Variants of an antibody Fv against a DUF2249 domain-containing protein

The target is a DUF2249 domain-containing protein from Gammaproteobacteria: MELRLDVRELEPPVPLERILETLEELPSDDWLKVRHSREPYPLYSLLREMGFDWSTKWQNSECIILIWHAGSPPPGDSGRRL

Starting Fv, with VH and VL each numbered sequentially: VH: QVQLQESGPGLVKPSETLSLTCTVSGFLVSDSMHHWVRQAPGKGLEWLGVILSGGRTYYNTPFTSRLTISVDTSKNQFSLKLSSVTAADTAVYYCARDYDVIIDHWGQGTLVTVSS VL: EIVLTQSPDFQSVTPKEKVTITCRASQSIVDQLHWYQQKPDQSPKLLIKHASTLISGIPSRFSGSGSGTDFTLTINSLEAEDAATYYCQQSYQLPQTFGQGTKLEIK

Modelled complex:
């Protein structure tokens, strides 16, 4: 299942901390979709340390980050695992 | 006014634990990430680690087995413990505030000497 | 880990001259590069964040540029109080790292 989190209007450090809090409870079969106003480069090394993979793309001037447990198949555009 | 102040013993014996406290004012310790950085006499800056406002910590690789960073929200403080110290741990220790993943304010620093 | 290499290690400079300090990262860090000034017996002070954004209260003679791997700190017209050691620092990934420092002295 896709969990969704929109942090575009949150002030630092809230976007980072909200993402990390959500990931602590993320089920192995789920993934997190984050909408962000900018690319949060510091997040990525934290994700690696926590055992997550991710992909980032820009859509409509928004930063979209998909985050899933490392070793699980990545999510597809249809909201299904690949 | 954001302020940070280090405190703790200036002299520690080899093999013992170095323990420092940073008291913060002008902001809540729970609202920011916090760093410890040290500087050996005449040398450059060395990043030790960070504690996130939720309590998660990340330590520089050489320190992962010896370093503990913690927060006491009731006292508006965060702290550093470095176990099994040697003369190589002699340095000025700085506590620092993080905002938006940038170290924006530093304490004045405290010299800790490791000596027999 | 990401290594930051500053040049020069040391420079003796004349007031009113333009000074350039460089920082090179061992891999791209985009714009996640910050500059600090440390005067003798003082704690570091943030000058510039995100490669080029001047911090409020820092004199406009300081500027920063660059992205990716190559970054520059410039002091347009050096003042005597600018004698200090300057450090670059990256926050792109953990562990965060500092350059080795560049010491500026006044002739």
């Amino acid at each position: 299942m896709e969990l969704r989190l929109d942090v575009r209007e949150l002030e630092p450090p809230v976007p980072l901390e909200r993402i990390l809090e959500t990931l602590e409870e993320l089920p192995s079969d789920d993934w997190l979709k984050v909408r962000h106003s900018r690319e949060p480069y510091p997040l990525y090394s934290l994700l690696r340390e926590m055992g997550f993979d991710w992909s980032t793309k820009w859509q409509n001037s928004e930063c979209i980050i998909l985050i899933w447990h490392a070793g699980s198949p990545p999510p597809g555009d249809s909201g299904r695992r690949l | 006014q954001v302020q940070l102040q280090e405190s703790g013993p200036g002299l520690v014996k080899p093999s013992e634990t170095l323990s420092l406290t940073c008291t913060v004012s002008g902001f809540l310790v729970s609202d920011s990430m916090h760093h410890w950085v040290r500087q050996a006499p005449g040398k450059g800056l060395e990043w030790l680690g960070v504690i996130l406002s939720g309590g998660r910590t990340y330590y520089n690789t050489p320190f992962t087995s010896r370093l503990t960073i913690s927060v006491d929200t009731s006292k508006n403080q965060f702290s550093l413990k470095l176990s099994s110290v040697t003369a190589a741990d002699t340095a000025v220790y700085y506590c620092a505030r993080d905002y938006d993943v940038i170290i924006d304010h530093w304490g004045q620093g405290t010299l800790v000497t490791v000596s027999s | 880990e990401i290594v930051l290499t500053q040049s020069p290690d040391f420079q003796s400079v004349t007031p009113k001259e333009k000074v350039t300090i460089t920082c090179r990262a061992s891999q791209s860090i985009v714009d996640q590069l910050h500059w600090y000034q440390q005067k003798p017996d003082q704690s570091p002070k943030l000058l510039i964040k995100h490669a080029s954004t001047l911090i409020s209260g820092i004199p406009s003679r300081f500027s920063g540029s660059g992205s990716g791997t190559d970054f520059t700190l410039t002091i347009n017209s050096l003042e005597a109080e600018d004698a200090a050691t300057y450090y670059c620092q990256q926050s792109y990934q953990l562990p965060q790292t500092f350059g080795q420092g560049t010491k500026l002295e006044i002739k």

All structures and binding effects described here are computed predictions, and experiments might show something different.

VH Ser32→Tyr is a predicted gain for binding. Neither the serine nor the tyrosine at this CDR-H1 position keeps a steady contact with the target, so direct contacts do not explain the result. The variant becomes the running best.

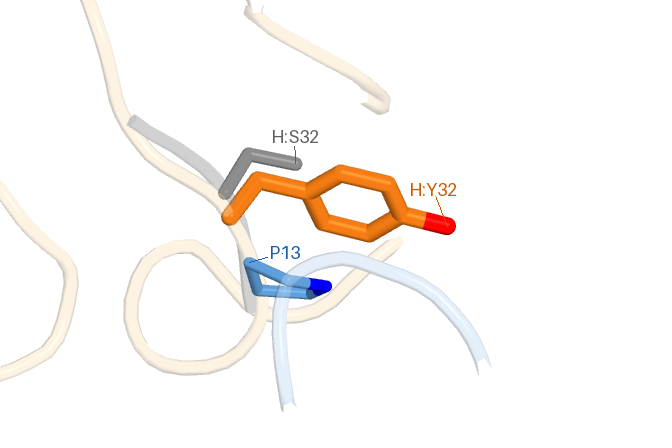
VH Ser32→Tyr with target Pro13; in the close-ups, the old side chain is gray, the new one orange and target residues blue. Each close-up shows one of several predicted models, with close polar atoms joined by dashes; the text counts only contacts that most of the models share.

With VH Tyr58→Phe added, binding would probably be improved. The change removes a hydroxyl from a CDR-H2 ring, which rests against target Leu46 and Glu49 both before and after. The hydroxyl appears dispensable, although the unchanged contacts leave the source of the gain unclear. Phe58 is carried forward with VH Tyr32.

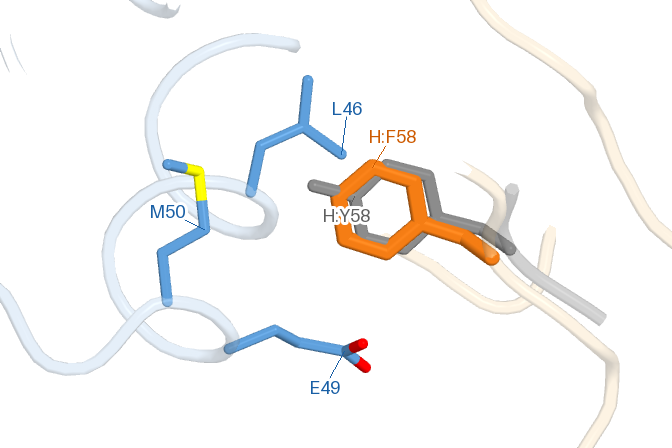
VH Tyr58→Phe with target Leu46, Glu49 and Met50.

There is reason to expect that VL Tyr92→Arg makes binding much weaker. The CDR-L3 tyrosine lies against target Tyr41, whereas the arginine cannot be placed with confidence. A flexible, charged side chain is plausibly a poor substitute for a ring beside this aromatic residue. VL Tyr92 stays.

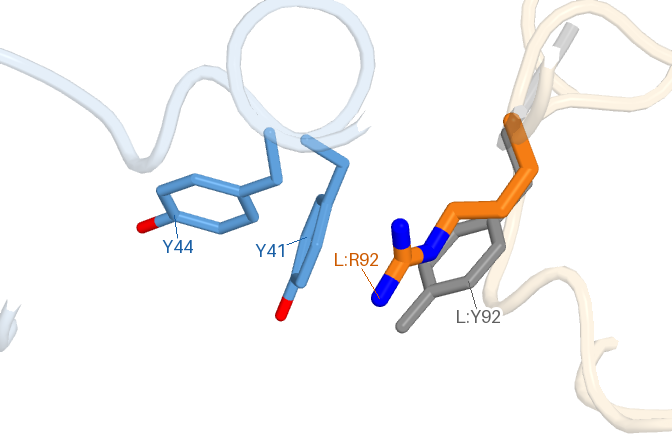
VL Tyr92→Arg with target Tyr41 and Tyr44.

For VH Val101→Trp, the direction of predicted binding is sharply upward. Valine at this CDR-H3 position reaches only target Pro42, while tryptophan also reaches target Leu16 and Leu46. The neighbors adjust: VH Leu52 replaces VH Met33 against target Leu16, VH Phe58 gives up target Leu46, and VL Leu94 settles against target Ser45. The broad indole probably fills a hydrophobic patch between target helices that valine is too small to span. This variant becomes the running best.

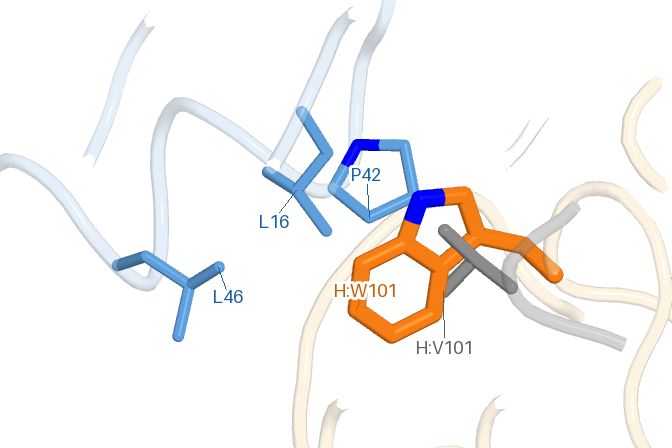
VH Val101→Trp with target Leu16, Pro42 and Leu46.

When VH Trp101→Met is tried, modelled binding drops. Methionine keeps target Pro42 but loses target Leu16 and Leu46, which return to VH Met33 and VH Phe58, respectively. VH Leu52 shifts from target Leu16 to Glu17, VH Gly54 loses its backbone hydrogen bond to that glutamate, and VL Leu94 no longer nestles against target Ser45. Since methionine and valine are both nonpolar, the advantage of tryptophan seems to lie in its size and flat shape. VH Trp101 is retained.

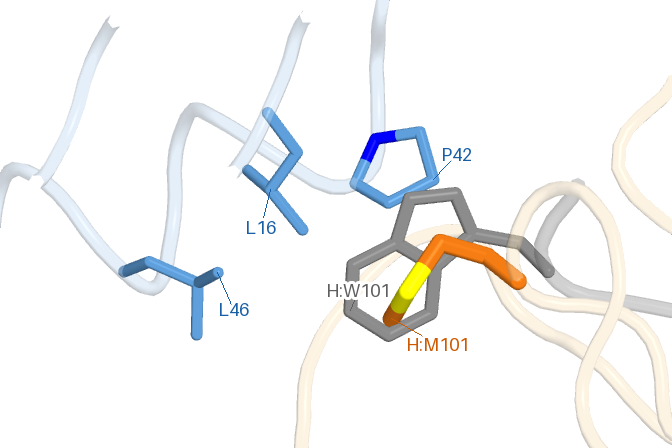
VH Trp101→Met with target Leu16, Pro42 and Leu46.

VL Tyr92→Trp is a computed loss for binding. The larger ring still meets target Tyr41, but packing is lost between VH Leu52 and target Leu16 and between VL Leu94 and target Ser45, while VH Phe58 regains target Leu46. The extra bulk finds no new partner and may disturb the fit nearby. The running best keeps its tyrosine.

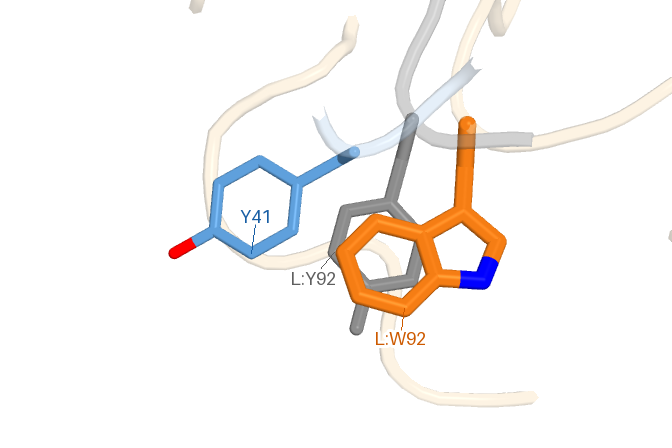
VL Tyr92→Trp with target Tyr41.

If VH Asp100→Thr were made, binding would probably be severely compromised. The CDR-H3 aspartate sits against target Pro12 and forms a salt bridge with target Arg38; threonine preserves only the proline contact. Elsewhere, VH Leu52 gains target Pro13 and Glu17, and VH Ser53 also meets that proline, but VH Arg56, Phe58 and Tyr99 lose their packing with target Met50, Glu49 and Pro12, respectively. Loss of the charge pair is the likely cause, and the change is not kept.

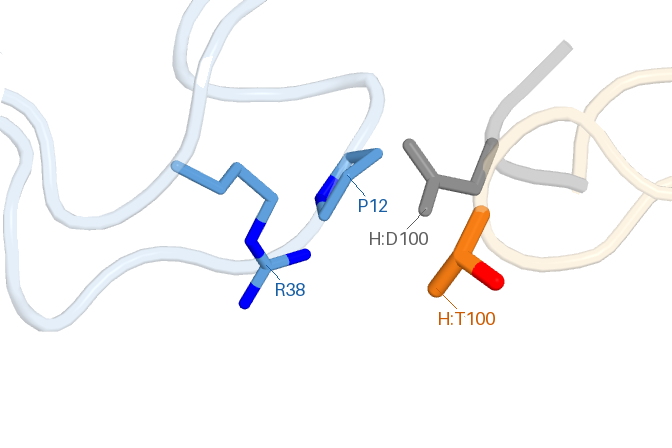
VH Asp100→Thr with target Pro12 and Arg38.

VH Asp100→Met can be expected to make binding much weaker. Methionine also stays against target Pro12 without bridging to target Arg38. VH Leu52 and Ser53 gain the same contacts as in the threonine variant, VH Arg56 and Phe58 again part from target Met50 and Glu49, and VH Ser53 loses its hydrogen bond to target Glu17. A longer nonpolar side chain apparently cannot make up for the missing charge. VH Asp100 stays.

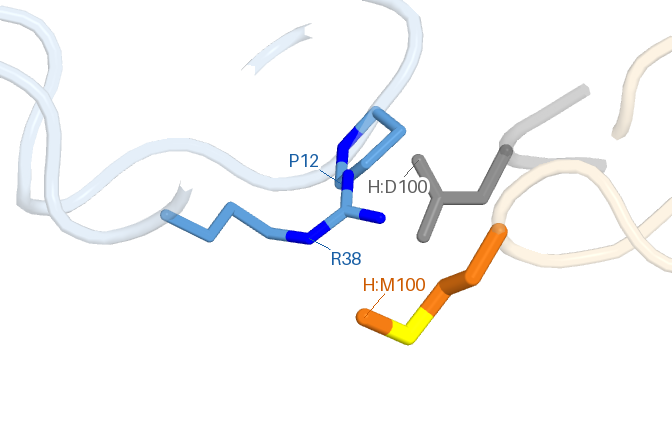
VH Asp100→Met with target Pro12 and Arg38.

With VH Leu52→His, predicted binding moves downward. The CDR-H2 leucine contacts target Leu16, and histidine extends this to target Glu17 and Leu20. VH Met33 also regains target Leu16, but the backbone hydrogen bond from VH Gly54 to target Glu17 disappears. That loss, and the cost of placing a polar ring among leucines, may outweigh the wider contact. The running best is unchanged.

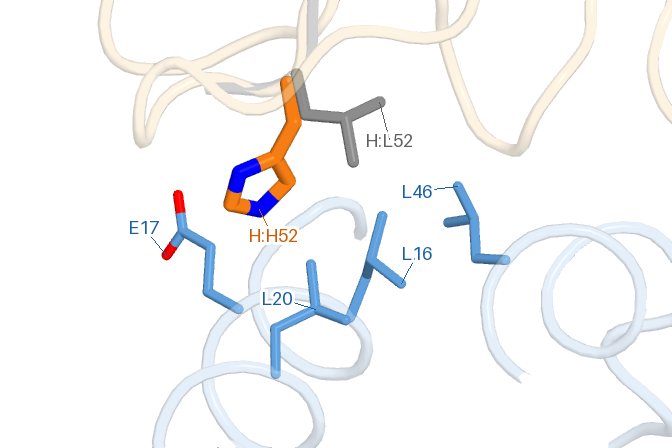
VH Leu52→His with target Leu16, Glu17, Leu20 and Leu46.

Under VH Tyr99→Gly, computed binding falls. In the running best, this CDR-H3 tyrosine hydrogen-bonds to target Glu11 and leans on target Pro12. Glycine loses the bond and only grazes the proline. Removing the side chain probably costs both interactions and may also loosen the loop, so VH Tyr99 remains.

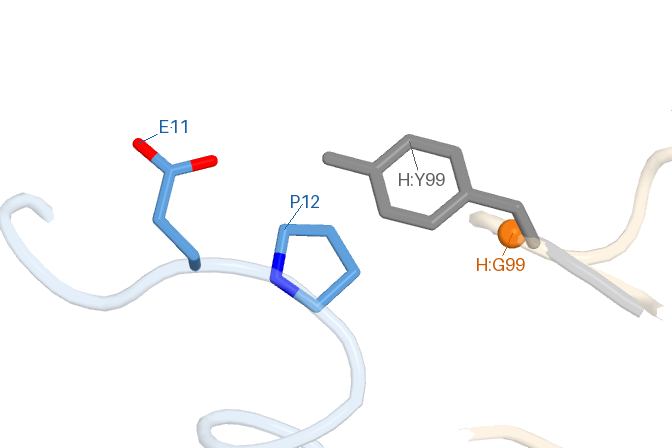
VH Tyr99→Gly with target Glu11 and Pro12.

VH Asp100→Leu is a large predicted loss for binding. The leucine has no reliably modelled position, so its contacts cannot be compared with those of aspartate at target Pro12 and Arg38. It is branched like aspartate but uncharged, which again points to a need for the salt bridge. The change is discarded.

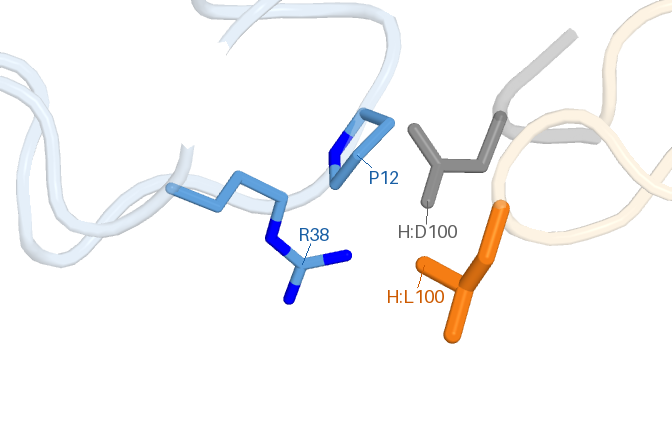
VH Asp100→Leu with target Pro12 and Arg38.

If VL Gln32→Lys were made, binding would probably be about the same. Both side chains at this CDR-L1 position lie alongside target Tyr41. The contact may depend on the methylene groups they share more than on their differing tips. The running best keeps glutamine.

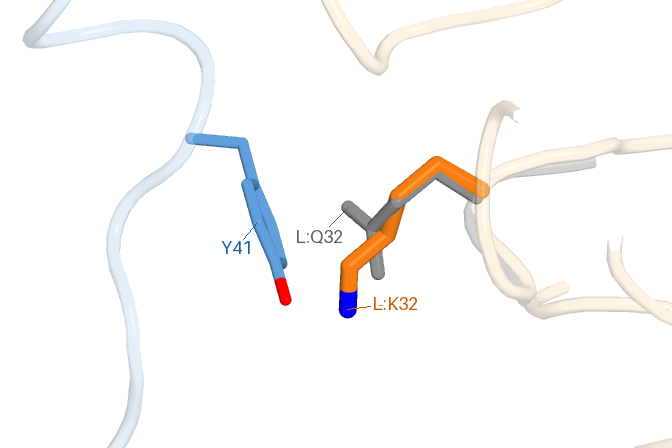
VL Gln32→Lys with target Tyr41.

There is reason to expect that VH Asp31→Glu makes binding neither stronger nor weaker. This CDR-H1 residue only brushes target Pro13 in either form, so lengthening it while keeping its charge probably alters little at the interface. The change is not carried forward.

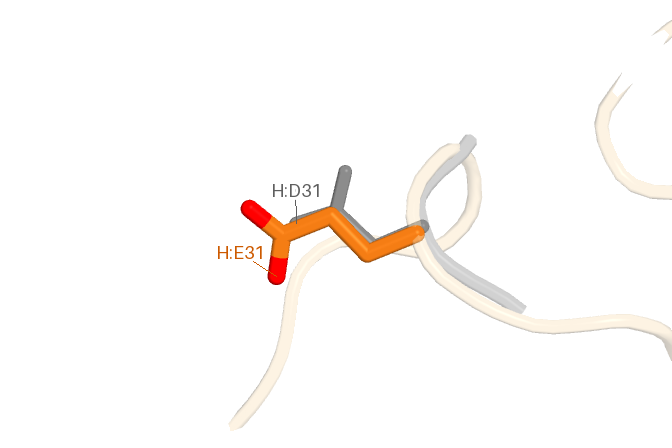
VH Asp31→Glu, with no target residue close enough to be drawn.

For VL Tyr92→Phe, predicted binding shows no clear movement. Phenylalanine maintains the contact with target Tyr41. Taken with the arginine and tryptophan variants, this suggests that a six-membered aromatic ring suits the site and that the hydroxyl adds little. VL Tyr92 remains in the running best.

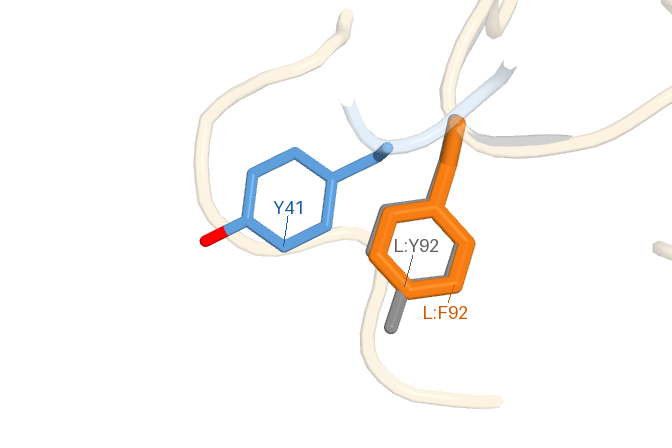
VL Tyr92→Phe with target Tyr41.

When VL Ser91→Met is tried, modelled binding holds steady. Serine at this CDR-L3 position has only marginal contact with target Pro42, and the longer methionine makes no more of it. The added hydrophobic surface seems to go unused, and serine is kept.

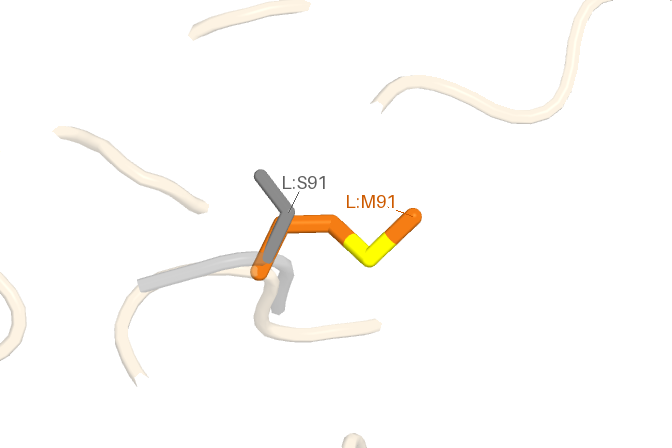
VL Ser91→Met, with no target residue near enough to be shown.

VH Phe58→Asn is predicted to be binding-neutral. Ring packing against target Glu49 gives way to a hydrogen bond with the same residue. Meanwhile, VH Met33 gains target Leu16, and VH Gly54 loses its backbone hydrogen bond to target Glu17. These exchanges appear to cancel, suggesting that a ring is not essential here with VH Trp101 in place. The running best retains VH Phe58.

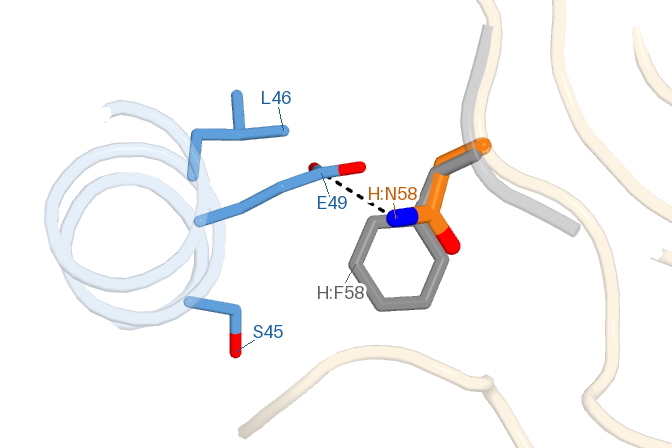
VH Phe58→Asn with target Ser45, Leu46 and Glu49.

With VL Leu94→Arg, binding would probably be compromised. The backbone hydrogen bond from this CDR-L3 position to target Ser45 survives, and arginine adds a salt bridge to target Glu49, but the leucine's packing against target Ser45 and Leu46 is gone. VH Arg56 and Phe58 also lose target Met50 and Glu49, while VH Met33 and Phe58 pick up target Leu16 and Leu46. The new charge pair seems not to repay the packing it displaces, and VL Leu94 stays.

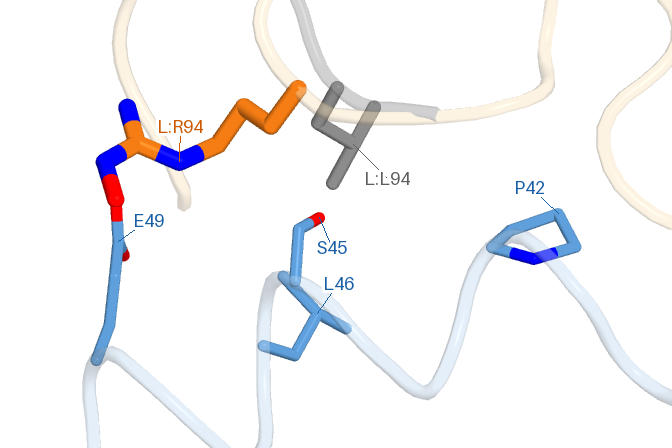
VL Leu94→Arg with target Pro42, Ser45, Leu46 and Glu49.

The best design overall carries VH Ser32→Tyr/Tyr58→Phe/Val101→Trp with an unchanged VL. It is predicted to bind far better than the starting Fv, and its interface is modelled with confidence.

Final sequence: VH: QVQLQESGPGLVKPSETLSLTCTVSGFLVSDYMHHWVRQAPGKGLEWLGVILSGGRTFYNTPFTSRLTISVDTSKNQFSLKLSSVTAADTAVYYCARDYDWIIDHWGQGTLVTVSS VL: EIVLTQSPDFQSVTPKEKVTITCRASQSIVDQLHWYQQKPDQSPKLLIKHASTLISGIPSRFSGSGSGTDFTLTINSLEAEDAATYYCQQSYQLPQTFGQGTKLEIK

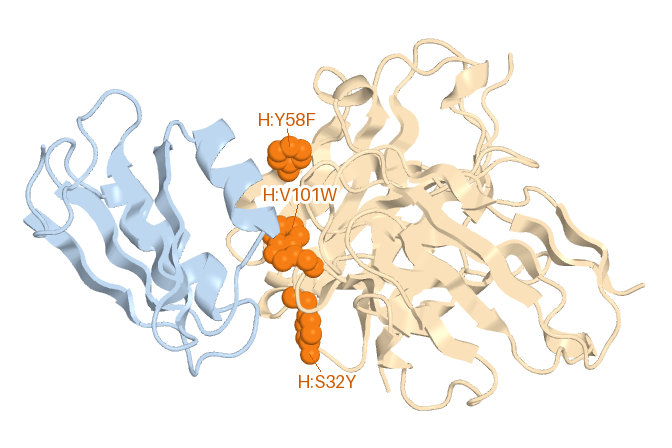
The whole final complex, with the target in pale blue, the binder in pale orange and the side chains that differ from the start as orange spheres.

Against this target, the predictions favor a CDR-H3 that combines a large aromatic side chain with a well-placed negative charge. Tryptophan at VH 101 spans target Leu16, Pro42 and Leu46, while aspartate at VH 100 pairs with target Arg38. Tyrosine at VH 99 supports them at target Glu11 and Pro12.

In CDR-H2, the favored arrangement has nonpolar VH Leu52 against target Leu16 and either phenylalanine or asparagine at VH 58 beside target Glu49. VH Ser53 and Gly54 hydrogen-bond to target Glu17, and VH Arg56 forms a salt bridge with target Glu24, although no variant tests these positions. On the light chain, the predictions favor tyrosine or phenylalanine at VL 92 against target Tyr41, and leucine at VL 94 against target Ser45 and Leu46. Tyrosine is preferred to serine at VH 32 for no evident contact reason, and VH 31, VL 32 and VL 91 each tolerate the change tried.

The predictions argue against removing the charge at VH 100, shrinking VH 99 or VH 101, placing histidine at VH 52, and putting arginine or tryptophan at VL 92. They also disfavor trading the packing at VL 94 for a salt bridge, a reminder that a new contact must be weighed against those it displaces.